A methionine on one helix lay at the heart of this site, ringed by side chains from a nanobody's loops and framework. It belonged to an archaeal Roadblock/LAMTOR2 domain-containing protein, which also offered the edge of a strand for the nanobody's CDR3 to pair with. All structures and binding outcomes here were predicted by computation, and none was measured.

Target sequence: MTTKAELYLKALSDLEKSTGDVISTAIITHDGLIMASTKSDIMHRETFAAYGAATFKRADETIEELTGDNIDTLLYESKTKRVVTVRAGEYALLIVLTGKNVNIGMVLMNAQNTALKIKEL

Starting nanobody: QVQLQESGGGLVQAGGSLRLSCAASGTIRNIEATGWYRQAPGKERELVAGIASDGSTYYADSVKGRFTISRDNAKNTVYLQMNSLKPEDTAVYYCAVFILRSSTIYVYNNYWGQGTQVTVSS

Folding the sequences together gives this model.
């Protein structure tokens, strides 16, 4: 019997295998609670998830106010790191931390593939 | 605002070839990537090939060496050449585009076509 948690972790593991330069991945609720995560040694995982969800919500609200539309994906980056957050069905977000040695488009396409898997769970 | 039309699907014998097209129309700007996804009955939709705005490409392991993705910017069309087809390739094939909506805060929307059926008989 495969648990839902095991299926989430498999989806995240597959994402890391298919996409280069992935540092950490997580499935989180829209309120920032971790549902699954691949790296245990990222400092302040709970804070990262909470900030990630809040950032996505604020960006979504901003675009909705200006345009009437909702976003599918939010990306932000520093000089060395990139965070990509993808809507994964009604109840979840996929958050991916990468370096910058992977093409943005490749991350978008593979993260969307993973978000589709999560949505079906 | 963006419409995608897939074409080129059909019935083919194993070992055969098909060429899928994804033509984009409407308010077409700032496409970051175009991907081909497929969904077989009872299975999850999966990414099989993609092409980014800089021309770099992605292929799933199951299709490497058999499928080739390409882009014609003048026609706003992305192609998937599928050679050496196998019954396992039978699926509805969908294209998706990832459009940058705002560079002030980097947000994207993705748009999907309605799909084209590919059936590979043994």
């Amino acid at each position: 019997m495969t648990t839902k948690a095991e299926l989430y972790l498999k989806a995240l593991s597959d994402l890391e295998k298919s996409t280069g330069d992935v540092i950490s991945t997580a499935i989180i609720t829209h309120d920032g609670l971790i549902m699954a995560s691949t790296k245990s040694d990222i400092m302040h995982r709970e804070t990262f998830a909470a900030y990630g969800a809040a950032t996505f919500k604020r960006a979504d609200e901003t675009i909705e106010e200006l345009t009437g539309d909702n976003i599918d994906t939010l990306l932000y980056e520093s000089k060395t790191k990139r965070v990509v957050t993808v809507r994964a069905g009604e109840y979840a977000l996929l958050i991916v931390l990468t370096g910058k040695n992977v093409n943005i488009g490749m991350v978008l396409m593979n993260a969307q593939n993973t978000a589709l898997k999560i949505k079906e769970l | 605002q963006v419409q995608l039309q897939e074409s080129g699907g059909g019935l083919v014998q194993a070992g055969g070839s098909l060429r899928l097209s994804c033509a984009a129309s409407g308010t077409i700007r700032n496409i970051e990537a175009t991907g081909w996804y497929r969904q077989a009955p009872g299975k999850e939709r999966e990414l099989v090939a993609g092409i980014a705005s800089d021309g770099s490409t992605y292929y799933a392991d199951s299709v490497k060496g058999r499928f080739t993705i390409s882009r014609d910017n003048a026609k706003n069309t992305v192609y998937l050449q599928m050679n050496s087809l196998k019954p396992e390739d039978t699926a509805v094939y969908y294209c998706a585009v990832f459009i940058l909506r705002s560079s002030t805060i980097y947000v994207y929307n993705n748009y999907w076509g309605q799909g084209t059926q590919v059936t590979v008989s043994s």

Numbering runs sequentially along each chain, without an antibody scheme. Every substitution was made in the binder, and "the parent" means the best design up to that trial.

## Trial 1: Y58R

Tyr58, in CDR2, packed against the target's Met106. The predicted consequence of Y58R for complex formation was a loss. Arginine kept that contact and hydrogen-bonded to the target's Asn110, but the binder's Leu47 lost its packing on that asparagine. A charged side chain may have suited this methionine surface poorly.

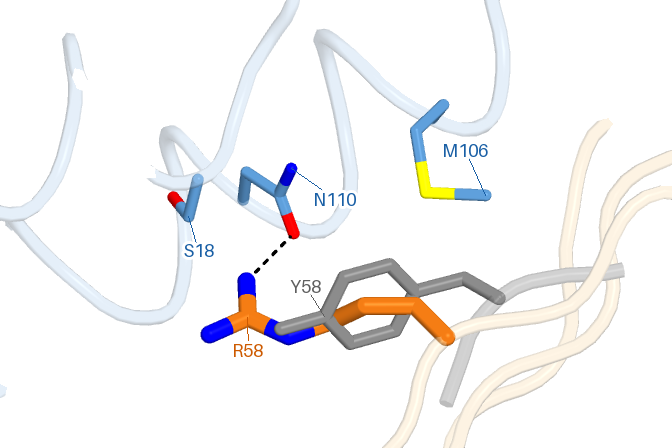
Y58R near the target's Met106 and Asn110, with the old side chain gray, the new one orange and target residues blue. These views use one predicted model apiece and draw its polar contacts as dashes; some don't hold up in repeat predictions, and the text doesn't count them.

## Trial 2: A33G+S56R+N110R

Ala33 in CDR1 rested on the target's Gly105 and Met109, and Ser56 in CDR2 grazed Asn103 and Met106. The binder's Asn110, in CDR3, hydrogen-bonded to Asp72 and Gln112. In prediction, the variant looked like a far worse binder than the parent. No reliable pose emerged, and no single substitution could be blamed.

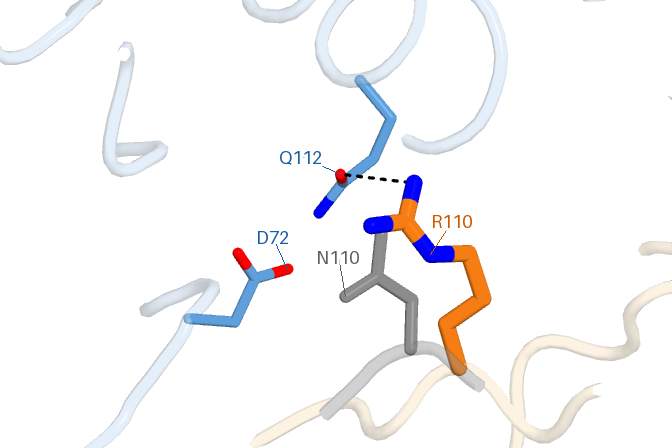
N110R beside the target's Asp72 and Gln112.

## Trial 3: G35S+Y58F+F98R

Gly35 lay at the edge of the target's Met109, Tyr58 met Met106, and Phe98 in CDR3 packed against Leu108, Met109 and Gln112. The predicted affinity trailed far behind the parent's. The complex could not be modelled with confidence. Placing arginine on a largely nonpolar patch was a plausible cause, though it was not tested alone.

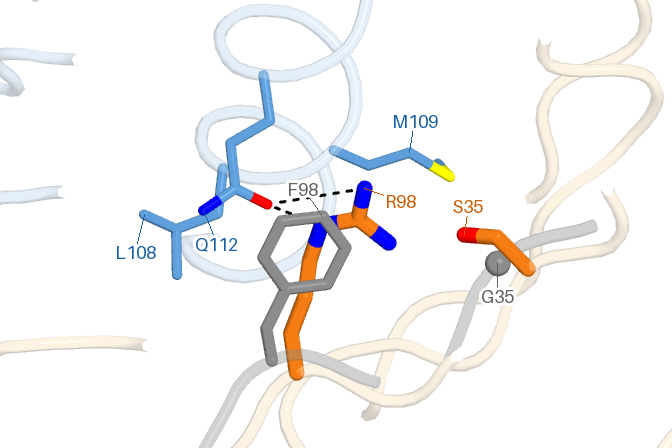
F98R and G35S near the target's Leu108, Met109 and Gln112.

## Trial 4: S102V

Ser102, in CDR3, only brushed the target's Ile63. Relative to the parent, S102V made the nanobody a poorer predicted binder. Valine remained just as marginal to Ile63, so the contacts did not explain the decline.

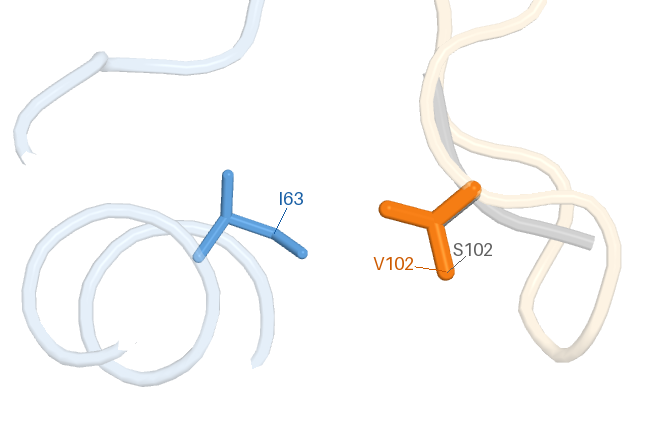
S102V near the target's Ile63.

## Trial 5: S56V

Ser56 made only glancing contact with the target's Asn103 and Met106. With S56V introduced, the computed verdict was improvement. Valine packed against Met106, probably because its branched hydrocarbon covered the methionine better than a small hydroxyl side chain could. This variant became the parent.

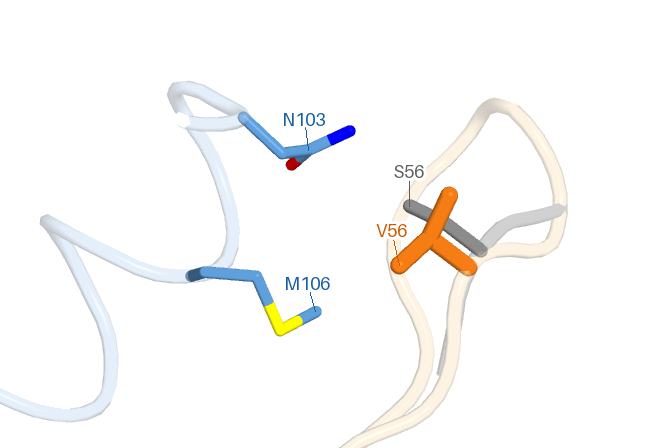
S56V beside the target's Asn103 and Met106.

## Trial 6: T34Q+G50P+R101N

Thr34 and Gly50 both skirted the target's Met109, while Arg101 in CDR3 formed a salt bridge with Asp69 and a hydrogen bond to Thr67. The variant was predicted to bind far less strongly than the parent. It had no dependable pose. Crowding near Met109 or a proline-distorted backbone might have contributed, but the effects were inseparable.

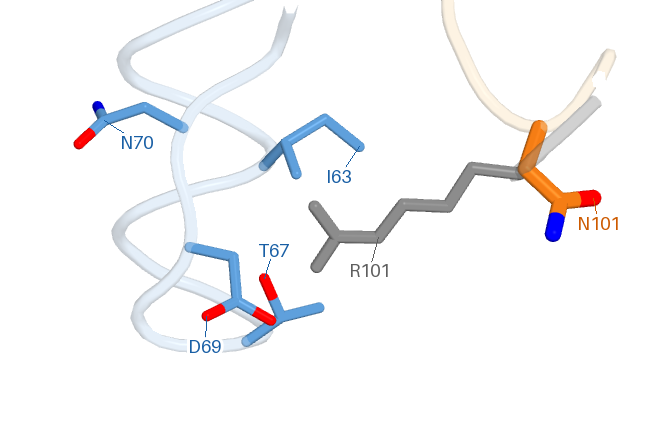
R101N, laid onto the parent's pose, near the target's Ile63, Thr67, Asp69 and Asn70.

## Trial 7: R101W

Here Arg101, the partner of the target's Asp69 and Thr67, was replaced alone. The predicted effect of R101W on complex formation was a large loss. Tryptophan packed against Ile63 and Thr67 but made neither polar interaction. Its rigid bulk may have fitted badly at this partly polar rim, with nothing to offset the lost charge pairing.

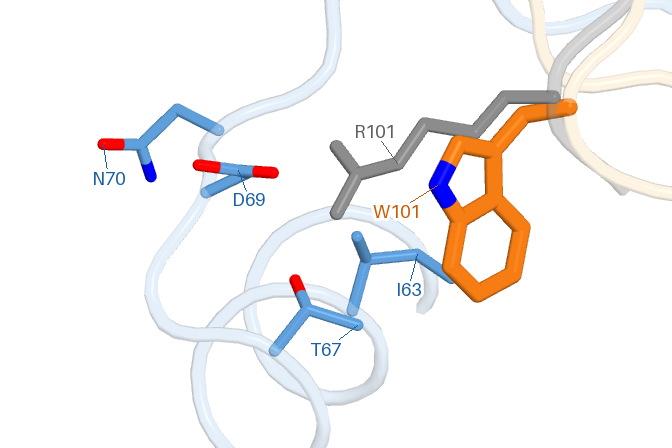
R101W among the target's Ile63, Thr67, Asp69 and Asn70.

## Trial 8: R101Y+Y108F+N109G

Besides Arg101, this trial altered two CDR3 residues along the target's strand. Tyr108 paired its backbone with Asp72 and Thr73 and packed against Thr73, Leu75 and Leu108, while Asn109 hydrogen-bonded to Asp72 and the backbone of Asn70. The variant looked like a much worse binder in prediction, with no trustworthy pose. Another aromatic ring at 101, or a loop loosened by glycine, could have been responsible.

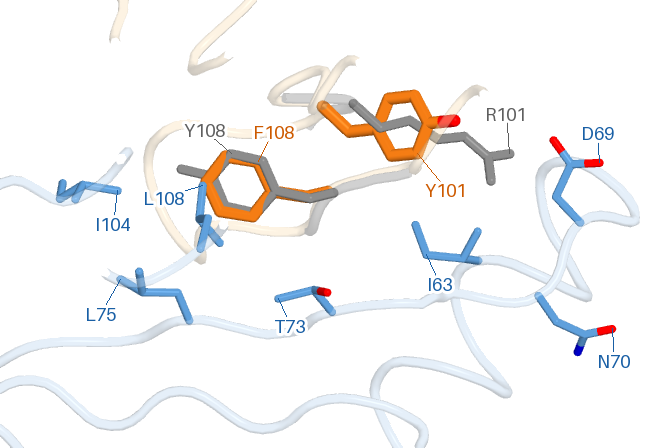
Y108F and R101Y near the target's Ile63, Asp69, Thr73, Leu75 and Leu108.

## Trial 9: Y108F

Y108F alone removed the hydroxyl from the ring lying on the target's Thr73, Leu75 and Leu108. The predicted affinity about equalled the parent's. Phenylalanine preserved both packing and backbone pairing, so the hydroxyl appeared dispensable, and the preceding loss more likely involved R101Y or N109G. The parent was retained.

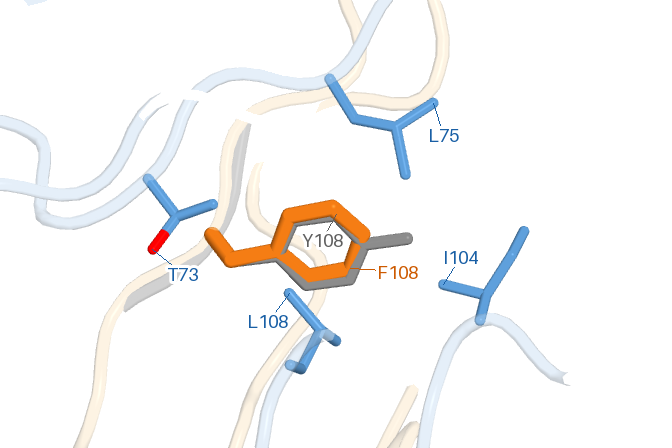
Y108F against the target's Thr73, Leu75, Ile104 and Leu108.

## Trial 10: T57W+Y58V+F98M

Thr57 grazed the target's Met106, Tyr58 packed against it, and Phe98 spanned Leu108, Met109 and Gln112. Together the substitutions made the nanobody a far poorer predicted binder. Trp57 stayed peripheral, Val58 shifted to Met109, and Met98 kept only Leu108. Despite some new packing elsewhere, CDR1 lost contact with Ile104 and Gly105, and the binder's Tyr37 lost its hydrogen bond to the Met109 backbone. The fit on the helix seemed to have slipped.

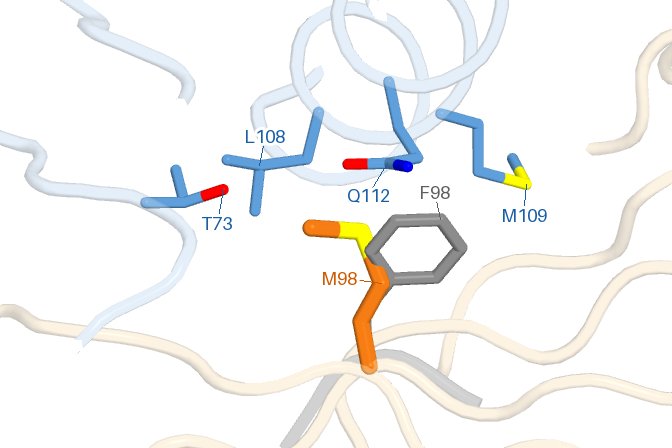
F98M near the target's Thr73, Leu108, Met109 and Gln112.

## Trial 11: G50D

Gly50, in CDR2, made only faint contact with the target's Met109. With G50D, the computed verdict was severe impairment, and no convincing pose was found. The glycine had probably left room for the methionine, whereas aspartate would push both bulk and an unpaired charge toward it.

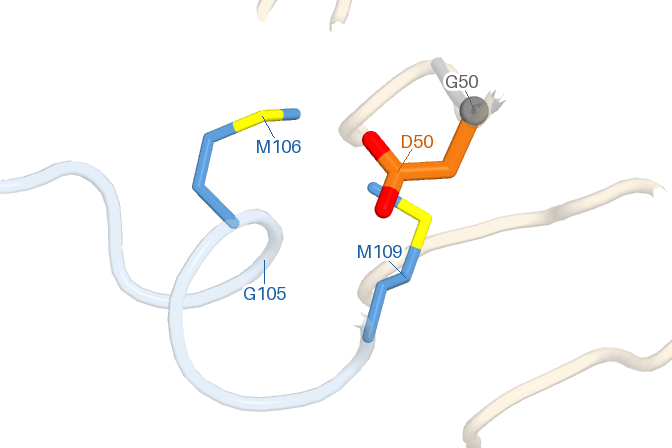
G50D, laid onto the parent's pose, beside the target's Gly105, Met106 and Met109.

## Trial 12: Y106R

Tyr106, in CDR3, packed against the target's Leu75 and paired with its backbone. The Y106R variant was predicted to bind more strongly than the parent. Arginine kept both interactions and added a salt bridge to Glu77, the likely source of the gain. Its long aliphatic stem could cover the leucine while its tip reached the acid. Neighboring CDR3 packing also shifted, and Y106R was carried forward.

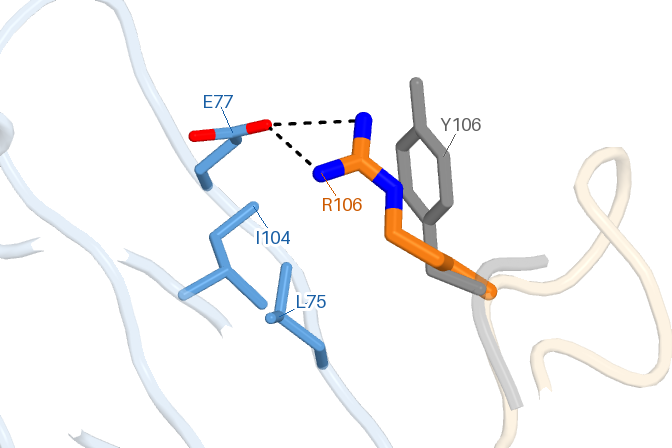
Y106R beside the target's Leu75, Glu77 and Ile104.

## Trial 13: R101L+Y108F+N109K

Arg101 still formed a salt bridge with the target's Asp69, Tyr108 lay along the strand, and Asn109 hydrogen-bonded to Asn70 and Asp72. The predicted consequence of replacing all three was a gain. Phe108 kept the tyrosine's contacts, but Leu101 and Lys109 only brushed the region around Asp69, and the binder's Arg106 now lay near the like-charged Arg82 of the target.

These contacts did not explain the gain, although lysine near Asp69 and Asp72 may have supplied diffuse attraction. Since Y108F had been neutral alone, the other two substitutions were the likelier contributors, and the Arg101 salt bridge was evidently not essential. All three were carried forward.

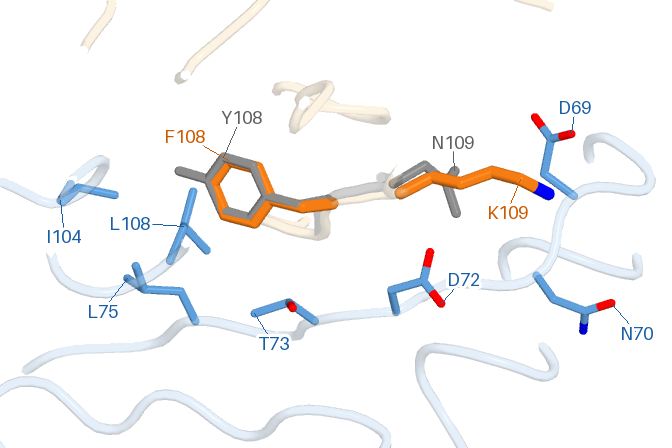
Y108F and N109K near the target's Asp69, Asn70, Asp72, Thr73 and Leu75.

## Trial 14: Y58V

Tyr58 still rested on the target's Met106. In prediction, the Y58V variant looked neither better nor worse than the parent, which was kept. Valine maintained the contact, suggesting that a nonpolar side chain sufficed without a ring. This also pointed toward T57W or F98M as the trouble in trial 10.

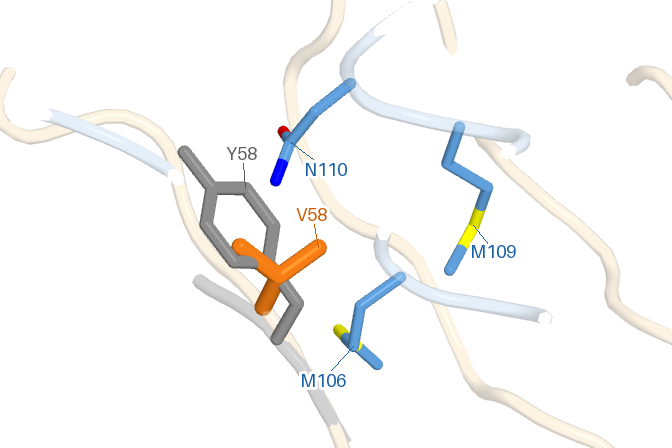
Y58V near the target's Met106, Met109 and Asn110.

## Trial 15: N110H

The binder's Asn110 hydrogen-bonded to the target's Gln112 and, through its backbone, to Asp72. The affinity predicted with N110H roughly matched the parent's. Histidine kept the backbone bond, added a bond to Asp72, and packed against Gln112 instead of hydrogen-bonding to it, apparently an even exchange. It was not adopted.

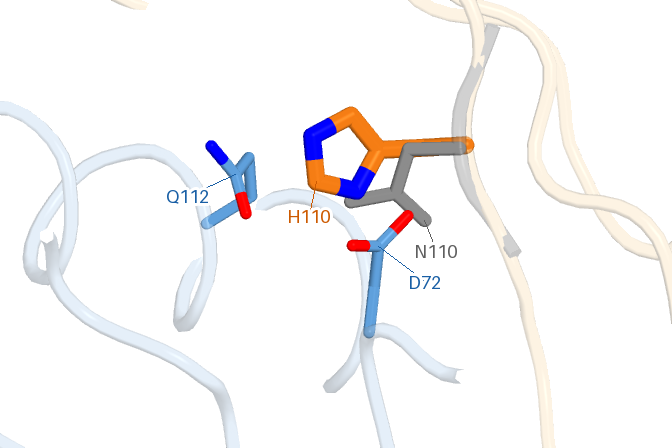
N110H beside the target's Asp72 and Gln112.

## The final design

The best design came from trial 13 and carried S56V+R101L+Y106R+Y108F+N109K. It was predicted to bind far better than the starting nanobody, with a confidently modelled interface.

Final nanobody: QVQLQESGGGLVQAGGSLRLSCAASGTIRNIEATGWYRQAPGKERELVAGIASDGVTYYADSVKGRFTISRDNAKNTVYLQMNSLKPEDTAVYYCAVFILLSSTIRVFKNYWGQGTQVTVSS

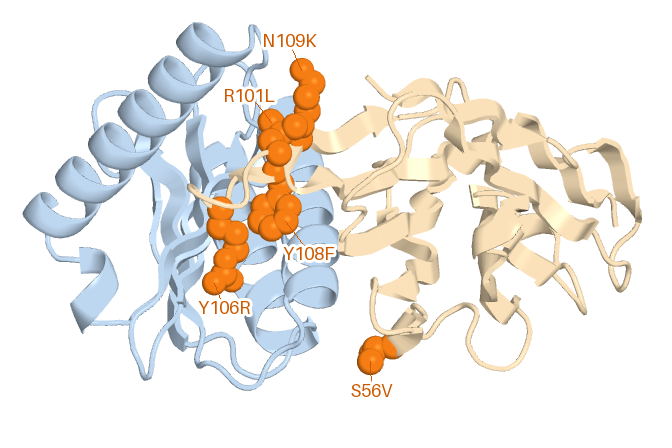
The whole final complex, with the target pale blue, the binder pale orange and side chains that differ from the start as orange spheres.

## What the target wanted

The predictions favored a close, nonpolar fit around the target's Met109, supplied by the binder's Ala33, Tyr37, Leu47 and Phe98, with glycine leaving room at 50. The target's Met106 was well served by valine at binder position 56 and tyrosine or valine at 58. Framework Trp112 extended the contact to the target's Gln112 and Leu116.

Along the target's strand, the favored designs kept CDR3 backbone pairing with Asp72, Thr73 and Leu75. They placed arginine at 106 to reach Glu77, valine at 107 against Ile63, Ile71 and Leu74, an aromatic ring at 108, and asparagine or histidine at 110. Leu101 and Lys109 were supported only in combination.

The predictions argued against aspartate at 50, arginine at 58, tryptophan at 101 and valine at 102, and, less conclusively, against replacing Phe98. Charge was favored where it met an opposite charge, and was best kept away from the target's methionines.